Nanobody substitutions against a DUF1330 domain-containing protein from Litoribrevibacter

Target sequence: MAYEIHVGVRVEDEAGYQAYREGMYPILQKYQGDFVFDLSVDKLLKSPLEEAVNRVFIIRFCDQAKKEAFFSDPEYLAVRQQYFEPSVGYSAMLRAYDVESGIEG

Starting nanobody, numbered sequentially along the chain: EVQLVESGGGLVQAGGSLGLSCSASGLSDSIDSMGWYRQAPGKQREFVARIYINGKTYYADTVKGRFTISRDNAKNTVYLQMNSLKPEDTAVYYCSSLTRDFQHYWGQGTLVTVSS

Predicted complex (target, then binder):
């Protein structure tokens, strides 16, 4: 079963966030992860979140263990600390779920 | 199991100061940030302050210059120093932690009452 996480973030420094995406993506691929959906959000019309977000994305991993390993990888954590933390003022998990491997996005 | 325990709430006169603390357990390996939200009676919970593991801080506009968030990574503890308190700061203050995979955890809350 594949595993997906659905995340919203508020990007406050676009250049720094772009550097984060460039640094994290090769590491994400090492764990067989990839973006399925990646949106820049202009206007938030309805949301259960405590704060507004301007970027929404879905990452798919081949399983939950790979997702957990990615977020614990020391190289990823260094990229996150250097680029994500100074650039993102808010983030939240919207949903996480198992996906049947035959269901295509 | 994840536990967040707040302390330091109480009654304080307007213009006074109060310090809050929050300890996290069960999360030490995965914490990305810790912070504070507050909820006044009849209102929605609102953001107060957040601090990341690298020390980067974010504040709500209504508290900038008056509140300072800090943390002790060795103890997984976050502190909120509240100065120049106003009656509108009266609320239940909730500790929050966010993991690197974006999961939020909440404490039980501590009441801060600011009397005029």
């Amino acid at each position: 079963m594949a595993y997906e996480i659905h995340v919203g973030v508020r990007v406050e420094d676009e250049a720094g966030y772009q550097a984060y995406r460039e640094g994290m993506y090769p590491i994400l691929q090492k764990y067989q992860g990839d973006f399925v959906f990646d949106l820049s959000v202009d206007k938030l019309l309805k949301s259960p979140l405590e704060e507004a977000v301007n970027r929404v994305f879905i990452i798919r991993f081949c399983d939950q263990a790979k997702k957990e390993a990615f977020f614990s990888d020391p190289e990823y954590l260094a990229v996150r600390q250097q680029y994500f933390e100074p650039s993102v003022g808010y983030s939240a998990m919207l949903r996480a779920y198992d996906v049947e491997s035959g269901i295509e996005g | 199991e994840v536990q967040l325990v707040e302390s330091g709430g109480g009654l304080v006169q307007a213009g006074g100061s109060l310090g809050l603390s929050c300890s996290a357990s069960g999360l030490s390996d995965s914490i990305d940030s810790m912070g504070w939200y507050r909820q006044a009676p009849g209102k929605q919970r609102e953001f107060v302050a957040r601090i990341y593991i690298n020390g980067k801080t974010y504040y709500a506009d209504t508290v900038k210059g008056r509140f300072t968030i800090s943390r002790d990574n060795a103890k997984n503890t976050v502190y909120l120093q509240m100065n120049s308190l106003k009656p509108e700061d009266t609320a239940v203050y909730y500790c929050s932690s966010l993991t690197r995979d974006f999961q939020h955890y909440w404490g039980q809350g501590t009441l801060v009452t600011v009397s005029s």

All structures and binding outcomes here are computed predictions, and none has been tested by experiment.

1. With D101->N in CDR3, the nanobody is predicted to bind far more weakly than the starting design, our initial template. D101 forms a salt bridge with target K67 and rests against target F71, whereas the asparagine variant cannot be placed reliably. The amide keeps the shape and removes the charge, but without a dependable model the cause remains open.

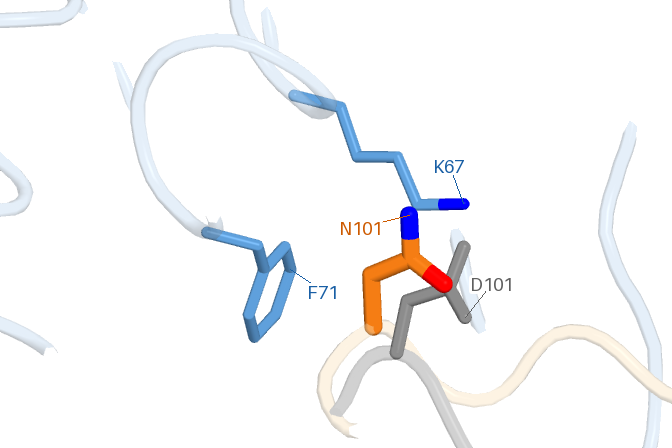
D101->N beside target K67 and F71, with the old side chain in gray, the new one in orange and target residues in blue. Here and below, any dashes link polar atoms that lie close in one sampled model; only those that persist from model to model count as bonds in the text.

2. Y58->L in CDR2 makes the modelled interface deteriorate. The tyrosine lies against target E12, V88 and G89 and hydrogen-bonds to the backbone of target E85, P86 and V88. Leucine keeps only the G89 contact, probably because it has neither the ring's reach nor its hydroxyl.

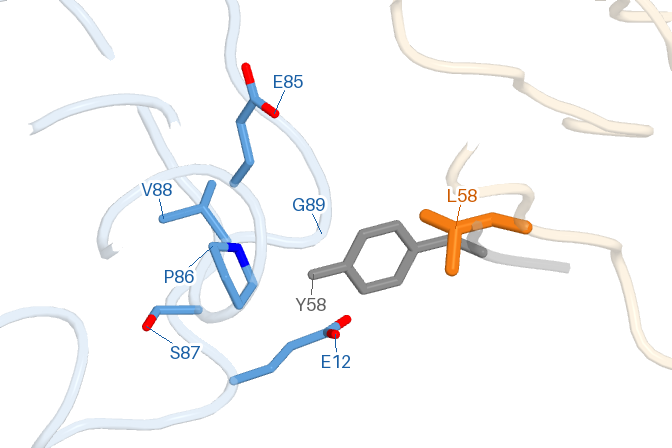
Y58->L with target E12 and the stretch from E85 to G89.

3. Combining R50->S in CDR2 with D101->W gives much weaker predicted binding. In the template, R50 pairs with target E51, hydrogen-bonds to the backbone of target G89 and leans on target Y90, a span serine is too short to cover. Tryptophan meanwhile replaces a small acid with a bulky ring. No trustworthy pose emerges, and either substitution could be responsible.

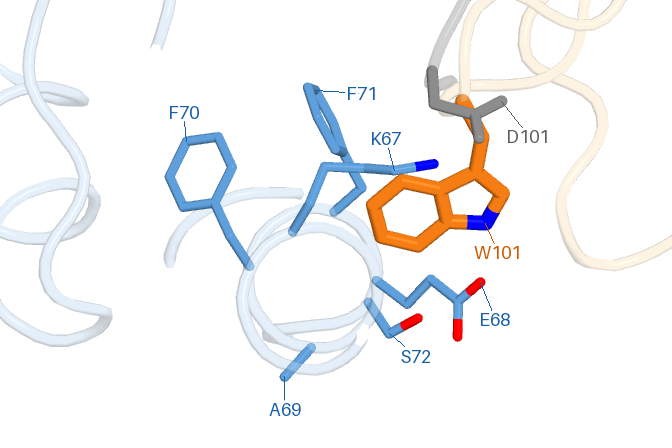
D101->W laid onto the template's pose, near target K67 to S72.

4. The modelled interface improves greatly with N54->G in CDR2. Asparagine touches and hydrogen-bonds to target Q81 and E85, while glycine keeps just the backbone hydrogen bond to E85. However, nanobody Y52 now reaches target F84, and nanobody K56 meets target E85. Removing the side chain may let the loop settle closer, repaying the lost polar contacts. This variant becomes the template.

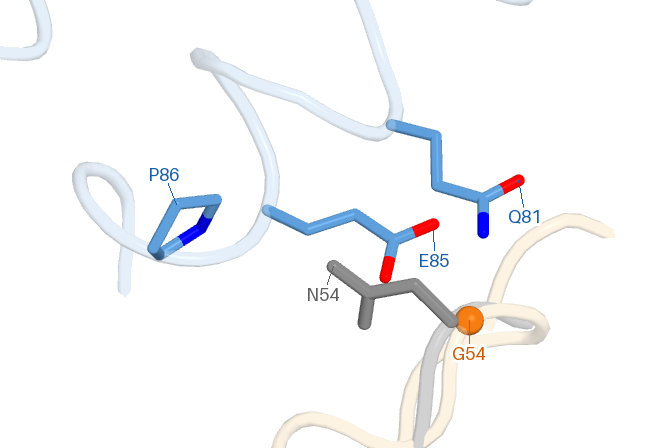
N54->G with target Q81, E85 and P86.

5. T99->Y and F102->E, both in CDR3, leave the nanobody predicted to bind far more weakly, with no reliable placement. T99 only grazes target R80, but F102 nestles among target V7, F71, F84, S91, A92 and M93 and shares a backbone hydrogen bond with M93. A carboxylate should be costly in such hydrophobic surroundings, although the added bulk at 99 may also contribute.

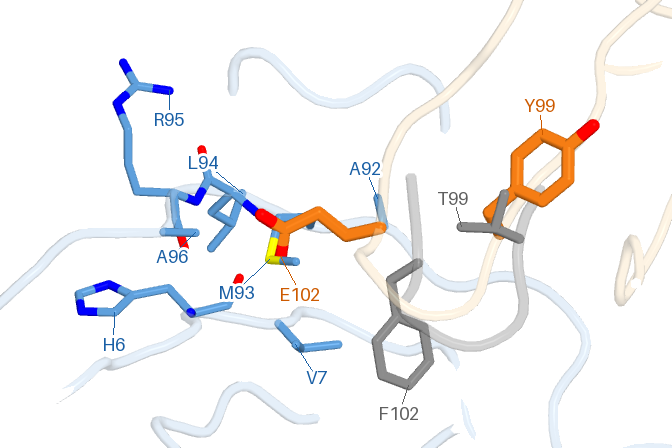
F102->E and T99->Y laid onto the template's pose, near target V7 and A92 to A96.

6. When G54->W accompanies F102->Y, the modelled interface deteriorates sharply. The pose shifts, with tryptophan lying against target F84 and E85 and hydrogen-bonding to the backbone of target V88. Tyrosine 102 gains target I5 and a hydrogen bond to target S91, but loses F84 and the backbone link to M93. Framework Y37 also lets go of target E51. The larger side chains seem to make their new contacts at the expense of the overall fit.

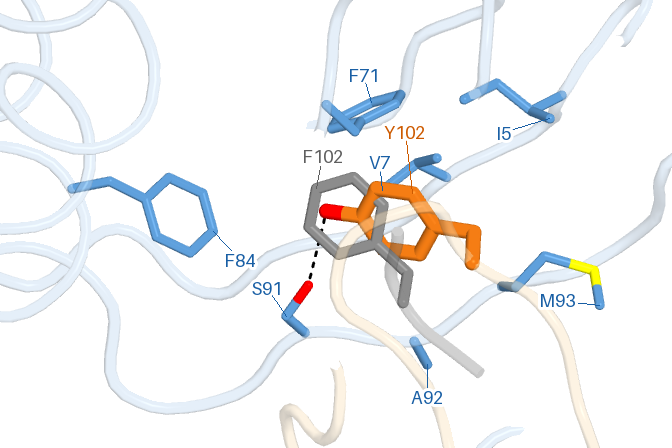
F102->Y among target I5, V7, F71, F84 and S91 to M93.

7. Predicted binding is much weaker for R50->M with Y52->H in CDR2, and the complex has no dependable model. Methionine cannot reproduce the arginine's salt bridge to target E51. Histidine is shorter than Y52, which touches target F84 and E85 and hydrogen-bonds to the backbone of target V88. Either loss could matter.

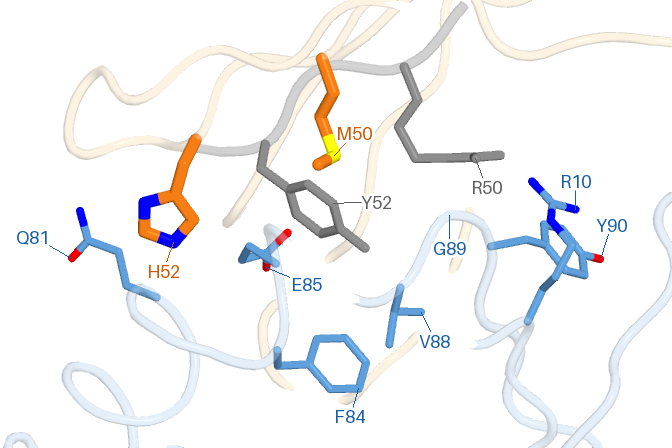
Y52->H and R50->M near target R10, F84, E85 and V88 to Y90.

8. Pairing Y58->R with H104->N in CDR3 causes a large deterioration of the modelled interface. Arginine gives up the tyrosine's packing and hydrogen bonds and brings positive charge close to target R10. Asparagine only brushes target S91 to M93, where histidine hydrogen-bonded to the S91 backbone and touched A92. Trial 2 makes position 58 the stronger suspect, though the effects are not separated.

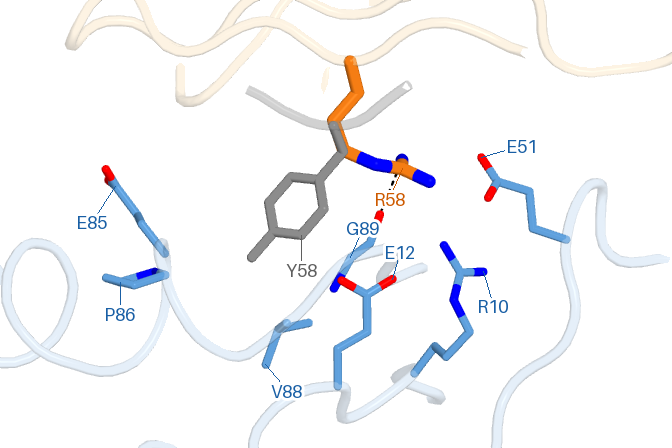
Y58->R with target R10, E12, E51, E85, P86, V88 and G89.

9. The variant carrying Y58->D and D101->Y is predicted to bind far more weakly. Aspartate 58 makes no lasting contact, and nanobody R50 comes away from target Y90. Tyrosine 101 rests against target K67 and F71 but cannot form the salt bridge. A short acid looks ill-suited to replacing the ring at 58, though this pair alone cannot apportion the loss.

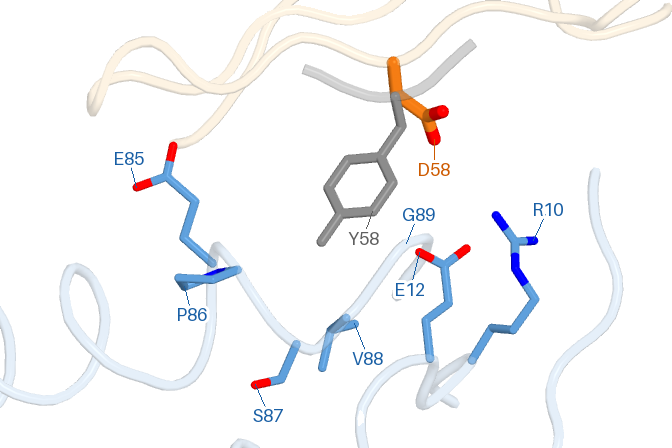
Y58->D with target R10, E12 and E85 to G89.

10. D32->E in CDR1, together with T99->D, makes the modelled interface deteriorate markedly. Glutamate, like the aspartate before it, forms a salt bridge with target R80 while sitting near the like charge of target E85. Aspartate 99 loses threonine's faint touch on R80, nanobody K56 leaves E85, and nanobody F102 gains R80. These small changes do not explain so large a drop.

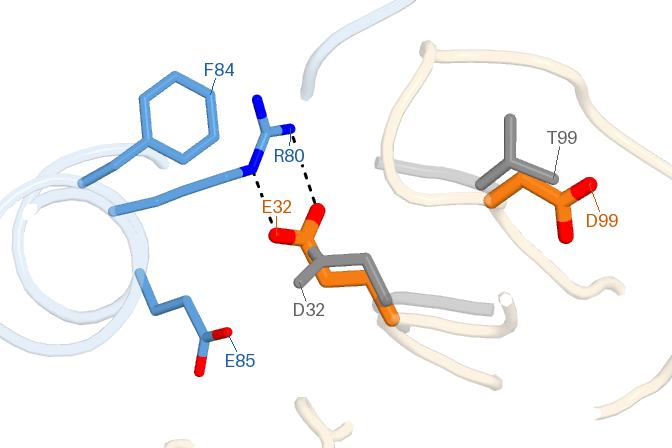
D32->E and T99->D near target R80, F84 and E85.

11. On its own, D101->Y leaves predicted binding essentially unchanged, and the template stays. The ring lies against target E68 and F71, the salt bridge to target K67 disappears, and nanobody R100 loses contacts with target L77 and R80. Aromatic packing may compensate, so charge at 101 is not indispensable. This also points to Y58->D as the main liability in trial 9.

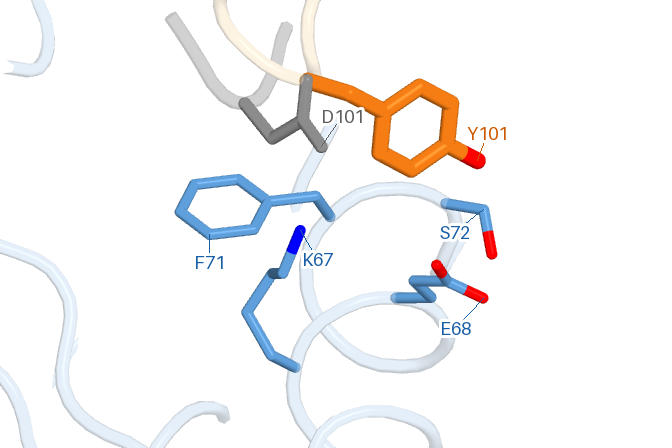
D101->Y with target K67, E68, F71 and S72.

12. Much weaker binding is predicted for Y58->N with H104->D. Asparagine scarcely reaches target G89, and aspartate loses the histidine's hold on target S91 and A92. Nanobody Y52 also leaves target F84, and G54 loses its backbone hydrogen bond to target E85. This suggests that Y58 helps seat the whole CDR2 loop, although the substitution at 104 may share the cost.

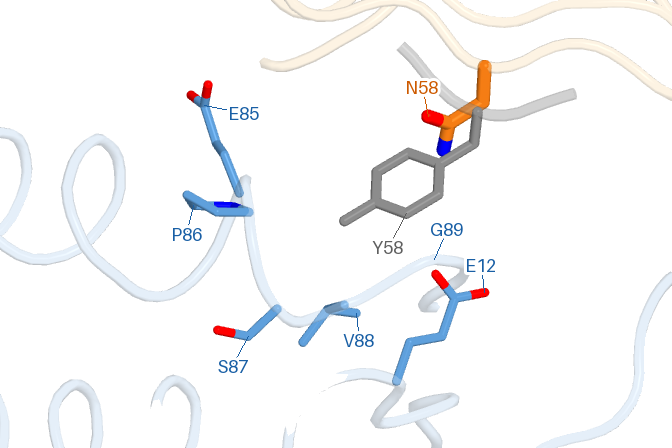
Y58->N with target E12 and E85 to G89.

13. With Y52->F and T99->I, the modelled interface deteriorates severely. Phenylalanine still touches target E85, but loses target F84 and, lacking a hydroxyl, the hydrogen bond to the backbone of target V88. Nanobody Y58 slips off V88 too, and isoleucine 99 makes no persistent contact. The missing hydroxyl is a plausible cause, but every variant altered at 99 also fares badly.

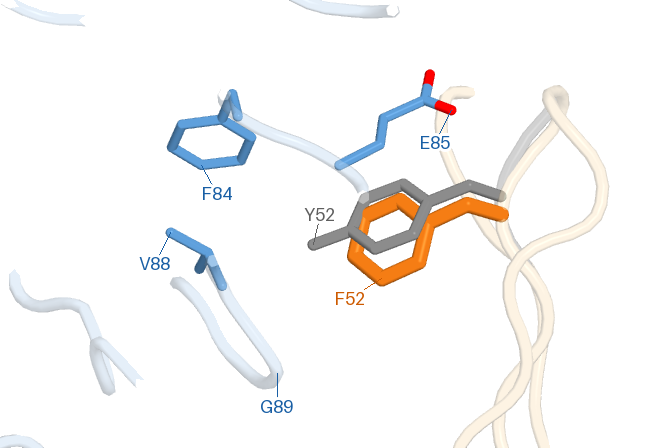
Y52->F with target F84, E85, V88 and G89.

14. Y58->M alone is predicted to make the nanobody bind far more weakly. Like leucine, methionine retains only target G89. Nanobody K56 gains a hydrogen bond to the backbone of target E85, but nanobody D32, R50 and Y52 lose their packing against target R80, Y90 and F84, respectively. A flexible hydrophobic chain apparently cannot replace a flat ring bearing a hydroxyl.

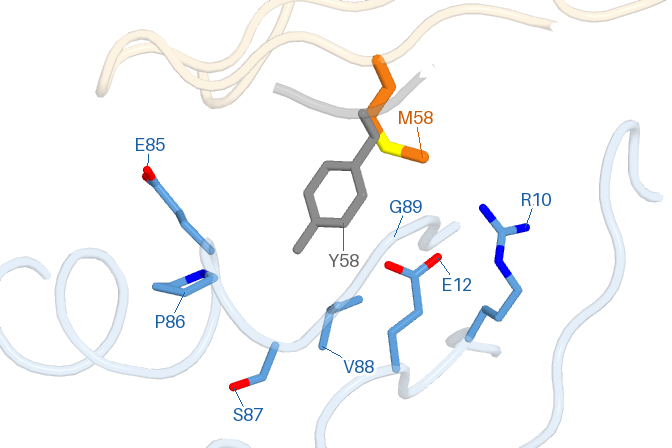
Y58->M with target R10, E12 and E85 to G89.

15. The nanobody with K56->V in CDR2 and H104->N is predicted to bind more tightly. Valine keeps the lysine's contact with target E85 and drops that with target P86, while asparagine has no stable partner. Nanobody F102 trades target A92 for R80. The contacts do not account for the gain, but they show that the histidine's hydrogen bond to target S91 is dispensable here. Both substitutions enter the template.

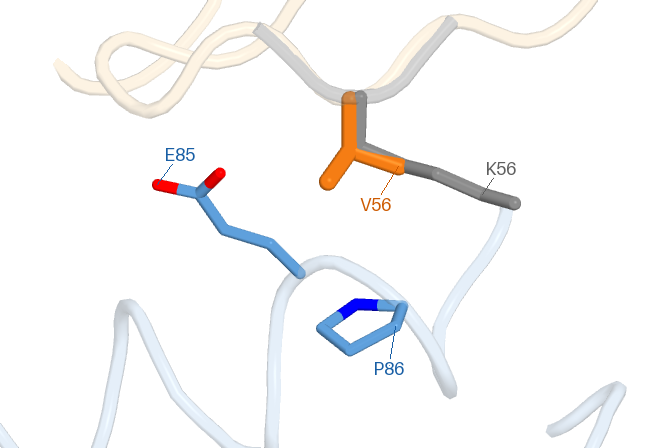
K56->V beside target E85 and P86.

16. L98->T and D101->E, both in CDR3, improve the modelled interface. Threonine only skims target S91, which leucine rested against. Glutamate preserves the salt bridge to target K67 and the contact with target F71, and now also lies against K67 itself. Its extra methylene may give a more comfortable reach, though neither substitution is tested alone. The gain comes despite framework R45 losing a salt bridge to target E50 and nanobody R100 losing some packing. Both substitutions are kept.

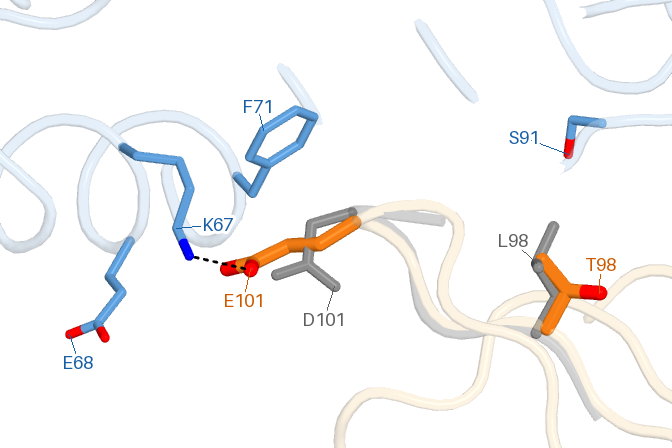
D101->E and L98->T with target K67, E68, F71 and S91.

The best design carries N54->G, K56->V, L98->T, D101->E and H104->N. It has a confidently modelled interface and is predicted to bind far more tightly than the starting nanobody.

Final sequence: EVQLVESGGGLVQAGGSLGLSCSASGLSDSIDSMGWYRQAPGKQREFVARIYIGGVTYYADTVKGRFTISRDNAKNTVYLQMNSLKPEDTAVYYCSSTTREFQNYWGQGTLVTVSS

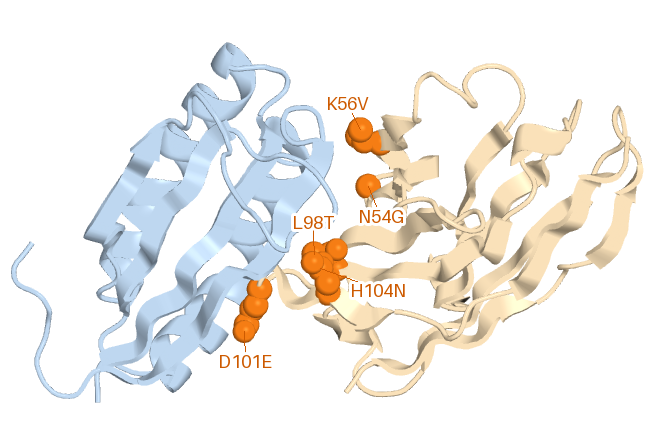
The final complex, with the target in pale blue, the nanobody in pale orange and side chains that differ from the start as orange spheres.

The predictions favor a CDR2 that fits closely against the target's E85 to G89 stretch and hydrogen-bonds to its backbone. Tyrosine at nanobody position 58 is the best-supported requirement, and glycine at 54 gives the clearest single gain. Y52 and R50, which pairs with target E51, are worth keeping, although both were changed only in combination. Framework Y37, F47 and W106 cover target E50 and E51, and D32 in CDR1 pairs with target R80.

In CDR3, the models favor phenylalanine at 102 for the hydrophobic patch around target I5, V7, F71, F84 and M93. Position 101, facing target K67 and F71, suits an acid and tolerates tyrosine, but not asparagine. Valine at 56, threonine at 98 and asparagine at 104 are accepted without individual proof of benefit. The predictions argue against replacing Y58 with aliphatic, small polar or charged residues and, less firmly, against bulk at 54, added polarity at 102 or changing T99.